# Design review: a minibinder against Sjogrens syndrome scleroderma autoantigen 1

## The starting design and how it sits

The target is Sjogrens syndrome scleroderma autoantigen 1 from Euryarchaeota, possibly a single domain of it, and the binder is a helical protein of 76 residues.

Target sequence: MEEEEEINRMVRVLLSGGKMLSKRCEKCGAPMFELKGKELCVACHGRERSGLEVVSDKLLSKAIEISEKIEGEEDPKKLITDLEVLKEILELIKHLREMGVR

Starting binder: NRLMREFMREMKKAKSKREEIEVFDKIAKKVIARAKTGSRRRKLEEVGMILYNIMLAGVPVNIEDAMTLLLKILNQ

Folding the sequences together gives this model.
Amino acid sequence: MEEEEEINRMVRVLLSGGKMLSKRCEKCGAPMFELKGKELCVACHGRERSGLEVVSDKLLSKAIEISEKIEGEEDPKKLITDLEVLKEILELIKHLREMGVR
Amino acid sequence: NRLMREFMREMKKAKSKREEIEVFDKIAKKVIARAKTGSRRRKLEEVGMILYNIMLAGVPVNIEDAMTLLLKILNQ
Repeated sequence: MEEEEEINRMVRVLLSGGKMLSKRCEKCGAPMFELKGKELCVACHGRERSGLEVVSDKLLSKAIEISEKIEGEEDPKKLITDLEVLKEILELIKHLREMGVR
Repeated sequence: NRLMREFMREMKKAKSKREEIEVFDKIAKKVIARAKTGSRRRKLEEVGMILYNIMLAGVPVNIEDAMTLLLKILNQ
């Protein structure tokens, strides 16, 4: 059950040297935690990342790189190529999100 | 839940943060005593000690949320 996993993640954060905070997650109402100087909701964000979430993050990073190239590109042929690659990447990200990937 | 009700009653009587922390410690020991297995007891002891030490260190923590976590562990 999802609740038991949340309890176990909270315990793991505490055993790892984290702290429970007085504030609650705006999204789910669970207590917030601090670990290694960062605030996190272990109910929302403390799960191990799935392989698809890793892929999604890498695709987004690549899309940002291409967007920066487009900003400085004056050759119409190269610009069209970069825009096509960007479009394909964004469509892949959209598919992943429709599958329930963050 | 009898322990949570007792906890809340004792918390209302507390007049300082120090007294609230002592209520947490007192009720946490009762929660630990209710553990049905040695494994559950050890987990509760470790988590309870960590939460208690966070409170003593002055970290702003919601003591009710801390007690709720202990009770959830007890009832896993």

All structures, and the effect of every swap, come from computational predictions rather than measurements.

The binder lays its third and fourth helices against a hydrophobic strip on a target helix. On helix 3, K43 and V47 rest against target V11, E46 meets target L15, I50 covers target L14 and L15, and L51 bridges target L14 and M20. On helix 4, L69 touches target M10 and M20, I73 meets target V11, and K72 and Q76 lie against target I7. Binder Q76 also hydrogen bonds to target N8.

The rest of the site is made of target loops. Binder I54 and V59 touch target K19, binder V61 sits on target M20, and binder P60 forms a backbone-to-backbone hydrogen bond with target S22. Binder D65 makes a salt bridge with target R24 and leans on target P31.

## Helix 4 and the loop before it

The first variant swaps P to R at position 60 and L to V at position 69, and predicted affinity falls steeply. No reliable bound arrangement emerges. Losing proline may loosen the loop that pairs with target S22, while the shorter valine may fall short of target M10 and M20. Either swap could be responsible, and the starting design remains the current lead.

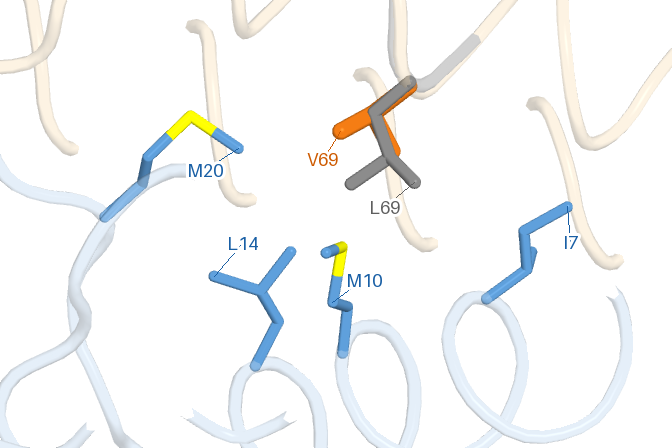
L to V at position 69, overlaid on the earlier pose, with the old side chain gray, the new one orange and target I7, M10, L14 and M20 blue. In every panel, a dashed line is a polar contact in that particular model; the text counts only contacts that most of the models share.

Pairing L to I at position 69 with K to N at position 72 is predicted to diminish binding severely. The binder's placement is again uncertain, and neither swap is kept. Isoleucine presents a different shape to target M10 and M20, and asparagine lacks the long carbon chain that lysine lays against target I7, so both may cost packing.

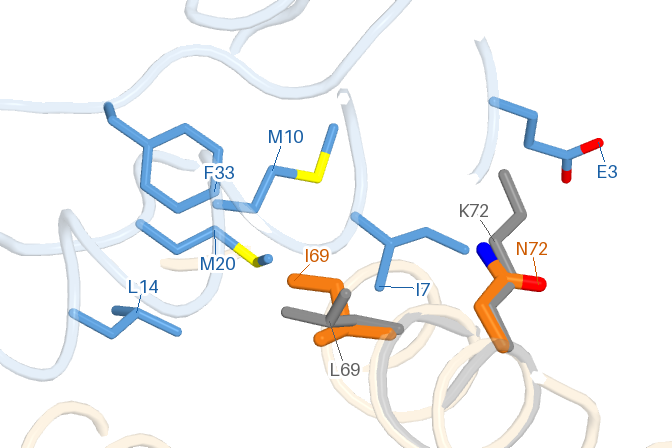
L to I at position 69 and K to N at position 72, overlaid on the earlier pose near target I7, M10 and M20.

With V to T at position 61, computed binding goes up. Threonine is about the size of valine and still rests on target M20, but it carries a hydroxyl, and the residue now hydrogen bonds to the M20 backbone. Binder N62 also gains contact with target S22. A target loop leaves backbone groups available for pairing, which plausibly suits a small polar side chain here. This variant becomes the current lead.

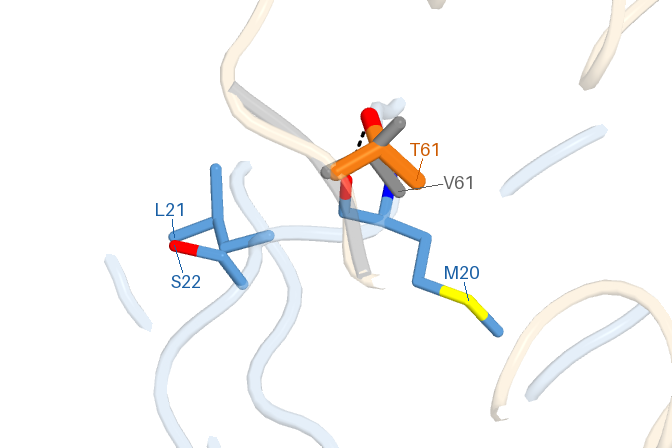
V to T at position 61, beside target M20, L21 and S22.

## The helices along the hydrophobic strip

Swapping I to Y at position 50 and K to Y at position 72 is predicted to destabilize the complex greatly. In the current lead, I50 covers target L14 and L15, while K72 lies on target I7 and forms a salt bridge with target E3. The variant has no dependable pose and is dropped. Added bulk at position 50 and lost charge at position 72 are both possible causes.

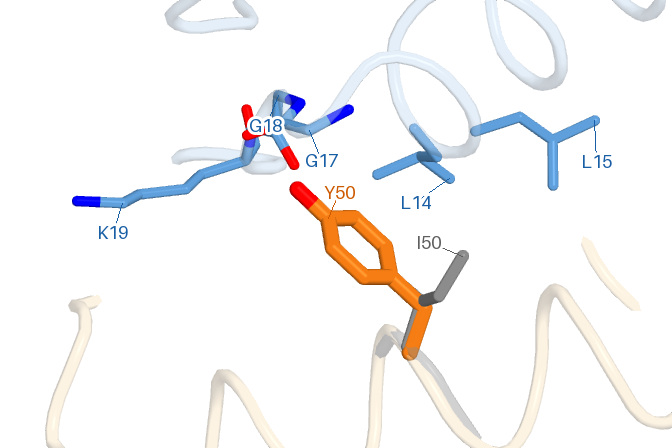
I to Y at position 50, overlaid on the earlier pose near target L14, L15 and K19.

A single swap, M to E at position 49, makes the binder far less likely to bind, by the model. Binder M49 has no consistent target contact and the variant cannot be placed with confidence, so contacts do not explain the loss. A charge here might disturb the binder's own packing. Methionine stays.

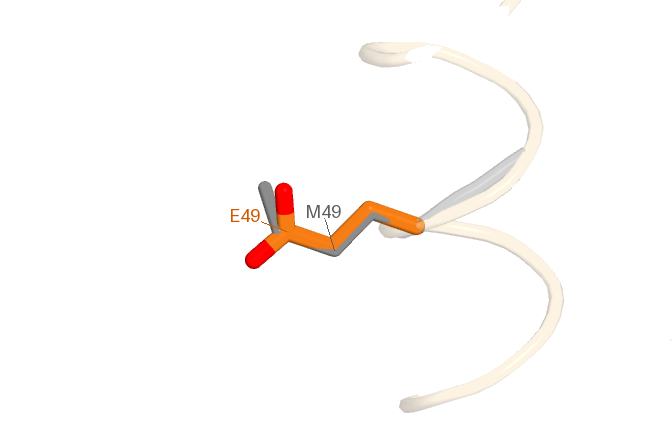
M to E at position 49, overlaid on the earlier pose, with no target residue close enough to draw.

After K to L at position 43, computed binding goes down sharply. The lysine rests against target V11, which might seem a good partner for leucine, yet the variant finds no convincing pose. Lysine's flexibility or charged tip may matter in this setting, and it is retained.

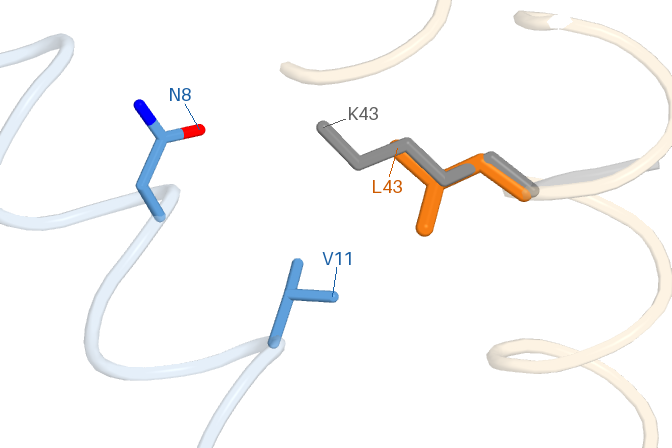
K to L at position 43, overlaid on the earlier pose near target N8 and V11.

## The ends of helix 4 and the adjoining loop

Changing Q to F at position 76 brings a large fall in predicted affinity. The binder's terminal glutamine both touches target I7 and hydrogen bonds to target N8. A phenyl ring cannot supply that bond and may be too bulky, although the uncertain pose leaves the cause open. The swap is rejected.

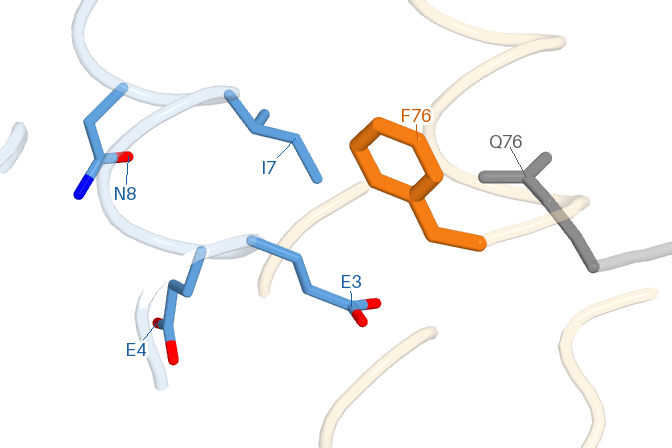
Q to F at position 76, with target E3, E4, I7 and N8.

Together, N to S at position 62 and D to S at position 65 are predicted to diminish binding heavily. Binder N62 touches target S22, and binder D65 pairs with target R24. A short, neutral serine cannot replace that salt bridge, a likely contributor, but the swaps are not tested apart and the variant has no trustworthy pose. The current lead stands.

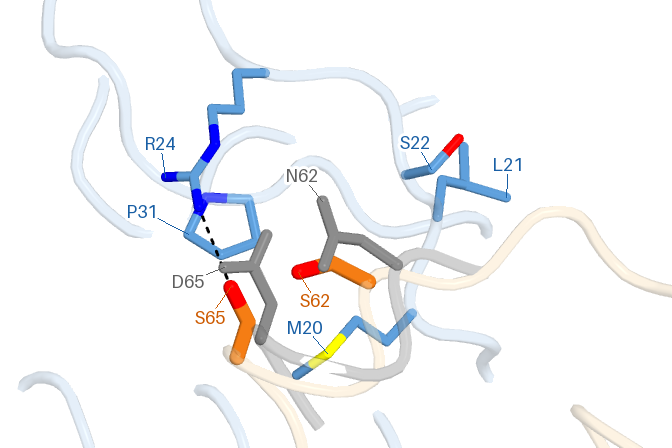
N to S at position 62 and D to S at position 65, near target S22, R24 and P31.

A variant with A to K at position 33, G to P at position 38 and T to M at position 61 leaves predicted affinity about level. Positions 33 and 38 make no lasting target contact before or after. Methionine still touches target M20, but the backbone hydrogen bond goes, as does the contact of binder N62 with target S22. That bond thus appears replaceable, perhaps through methionine's packing or help from the other swaps. None of the three is adopted.

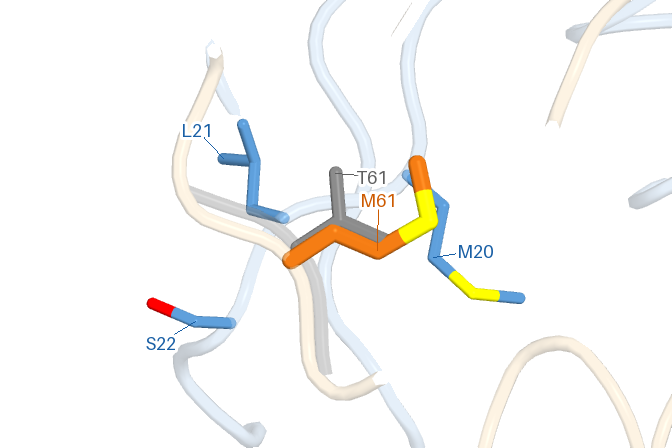
T to M at position 61, beside target M20, L21 and S22.

## Helix 3 and outlying positions

Combining I to Q at position 50 with Q to H at position 76 sends computed binding far down. Glutamine would put a polar amide against target L14 and L15, and histidine may not reproduce the hydrogen bond to target N8. With no reliable pose, both explanations are tentative, and the variant is set aside.

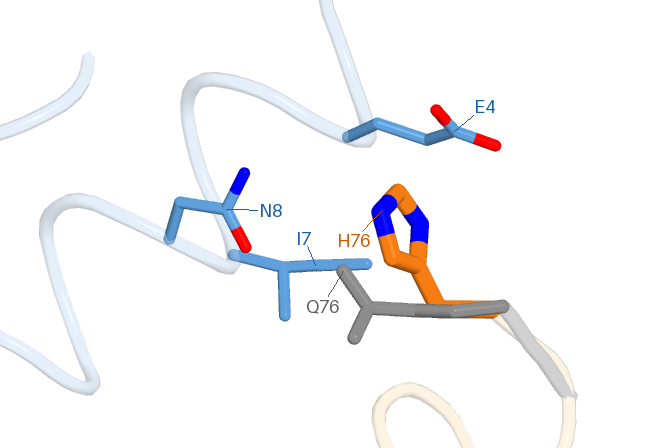
Q to H at position 76, overlaid on the earlier pose near target E4, I7 and N8.

The swaps R to E at position 34 and I to N at position 54 are predicted to stabilize the complex. Position 34 has no regular target partner in either form. Where isoleucine lies against target K19, asparagine only grazes target G18 and K19. Binder P60 gains another hydrogen bond to target S22, while binder K43 leaves target V11. A polar residue at position 54 may let the neighboring loops settle together, though the charge reversal at position 34 could also contribute. Both swaps enter the current lead.

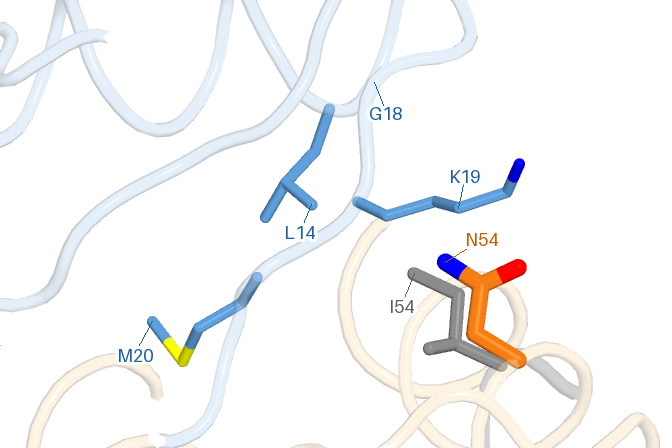
I to N at position 54, near target L14, G18, K19 and M20.

With N to S at position 1, V to I at position 47 and E to I at position 64, predicted affinity rises. Only position 47 consistently touches the target, and isoleucine's extra carbon extends its reach from target V11 to L14 and L15 as well. Broader hydrophobic cover is one possible reason, but the other swaps could act through the binder's own structure. All three are carried forward.

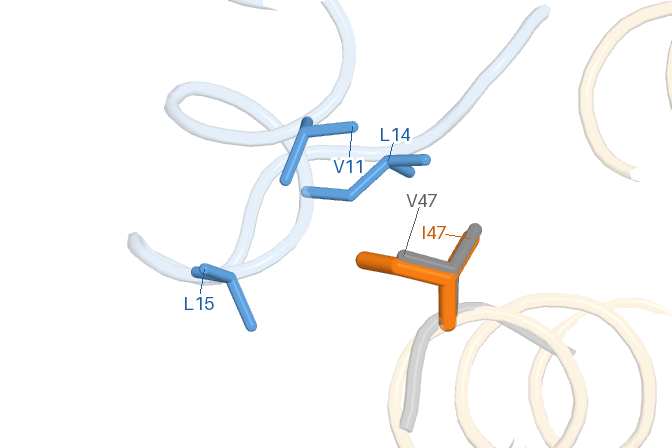
V to I at position 47, against target V11, L14 and L15.

## The hydrophobic center and its rim

On its own, L to I at position 69 is predicted to destabilize the complex severely. Both residues touch target M10 and M20, so the contact partners do not account for the loss. Isoleucine branches closer to the backbone and favors helices less, which suggests that exact shape matters here. This fits the earlier losses in variants carrying valine or isoleucine at this position, and leucine stays.

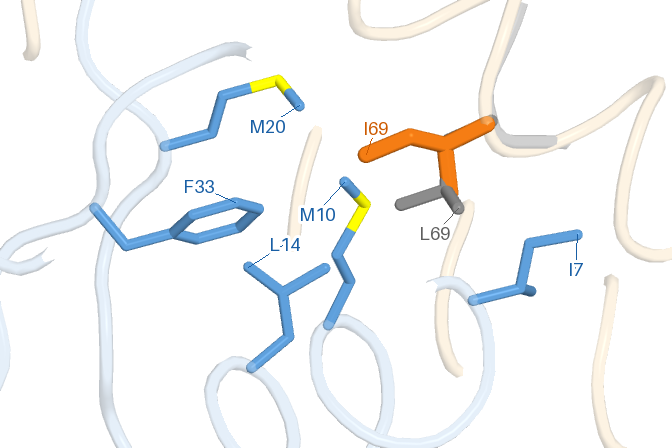
L to I at position 69, among target I7, M10, L14, M20 and F33.

Swapping E to D at position 46 and Q to M at position 76 leaves computed binding essentially unchanged. The shorter aspartate only brushes target L15. Methionine keeps contact with target E4 and I7 but gives up the hydrogen bonds that glutamine now makes to target E4 and N8. Those bonds seem dispensable in this variant, perhaps because a flexible chain still fills the space. The current lead is kept.

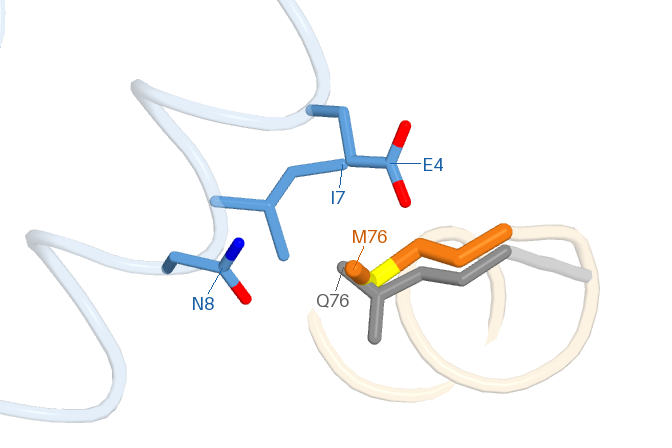
Q to M at position 76, with target E4, I7 and N8.

The variant with I to F at position 50 is much less likely to bind, by the model. Phenylalanine retains target L15 but loses target L14, suggesting that a flat ring fits across the two leucines poorly. The variants containing tyrosine or glutamine here point the same way, and isoleucine remains.

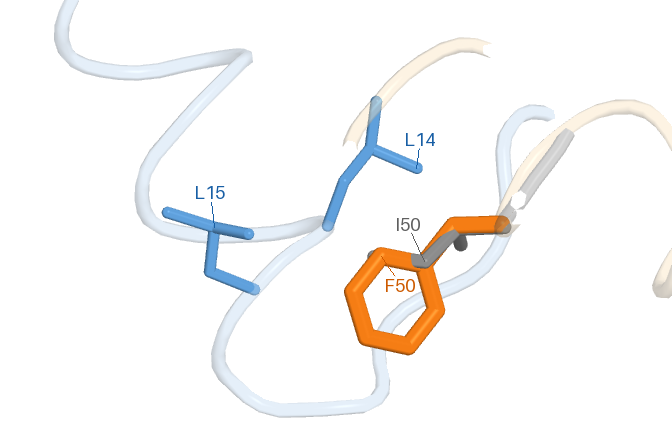
I to F at position 50, against target L14 and L15.

With I to T at position 47, predicted affinity holds roughly steady. Threonine only skims target V11 and L14, and both it and binder E46 lose touch with target L15. Binder K43 gains a hydrogen bond to target N8, which may offset the lighter packing. The swap is not taken up.

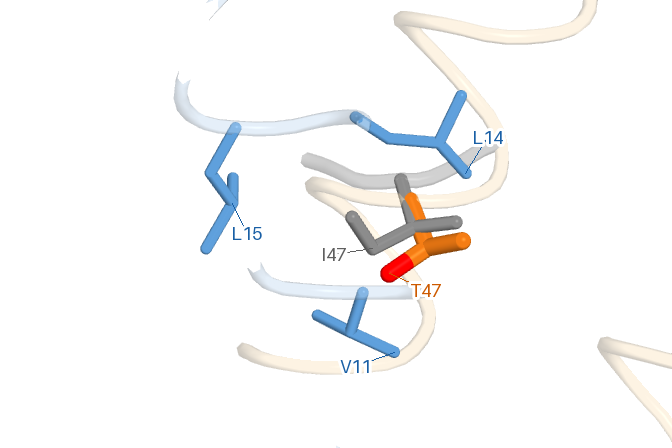
I to T at position 47, near target V11, L14 and L15.

Reverting I to V at position 47 makes little difference to computed binding. Contact shrinks back to target V11 alone, so isoleucine's wider reach seems insufficient by itself to explain the earlier gain from three swaps. The current lead keeps I47.

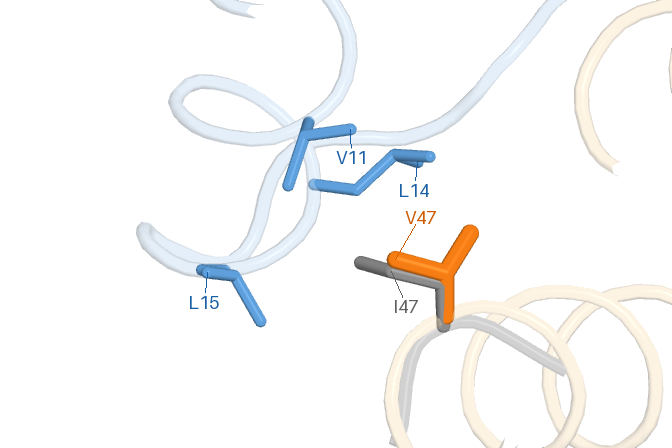
I to V at position 47, near target V11, L14 and L15.

A variant with L to F at position 51 and K to R at position 72 is predicted to diminish binding. Phenylalanine still meets target L14 and M20, arginine adds a salt bridge to target E6 alongside the one to E3, and binder D65 picks up target M20. However, binder V59 leaves target K19, binder P60 loses its additional bond to target S22, and binder T61 loses its bond to the target M20 backbone. The larger ring may displace the loop, though neither swap is isolated. Both are discarded.

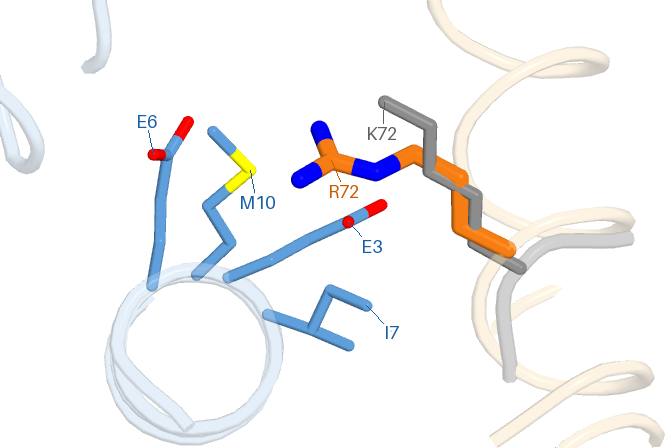
K to R at position 72, with target E3, E6, I7 and M10.

## The interface as a whole

The best design carries N to S at position 1, R to E at position 34, V to I at position 47, I to N at position 54, V to T at position 61 and E to I at position 64. Its predicted affinity is far above that of the starting design, and its interface is modelled with confidence.

Final binder: SRLMREFMREMKKAKSKREEIEVFDKIAKKVIAEAKTGSRRRKLEEIGMILYNNMLAGVPTNIIDAMTLLLKILNQ

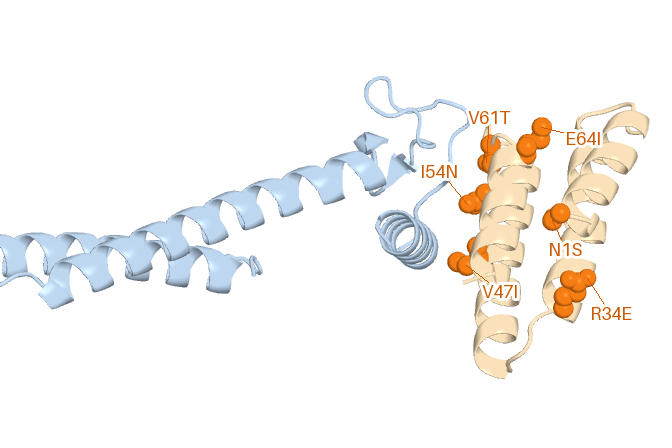
The whole final complex, with the target pale blue, the binder pale orange and side chains that differ from the start as orange spheres.

The predictions favor closely fitted aliphatic side chains over target M10, V11, L14, L15 and M20. The clearest preferences are binder I50 and L69, supported by L51 and the untested I73. Position 47 is more forgiving, accepting isoleucine, valine or threonine.

Beside this center, the favored design pairs its loop with the target's backbone through P60 and T61, with a polar N54 nearby. At the rim, it keeps an acidic D65 opposite target R24, a basic K72 opposite target E3, and a flexible glutamine at position 76, where methionine also appears tolerated. Several of these preferences rest on combined swaps and are less certain.

The predictions argue against aromatic rings at positions 50 and 76, branching next to the backbone at position 69, leucine at position 43 and glutamate at position 49. They also suggest that an extra salt bridge at the rim is a poor trade when the loop contacts are lost.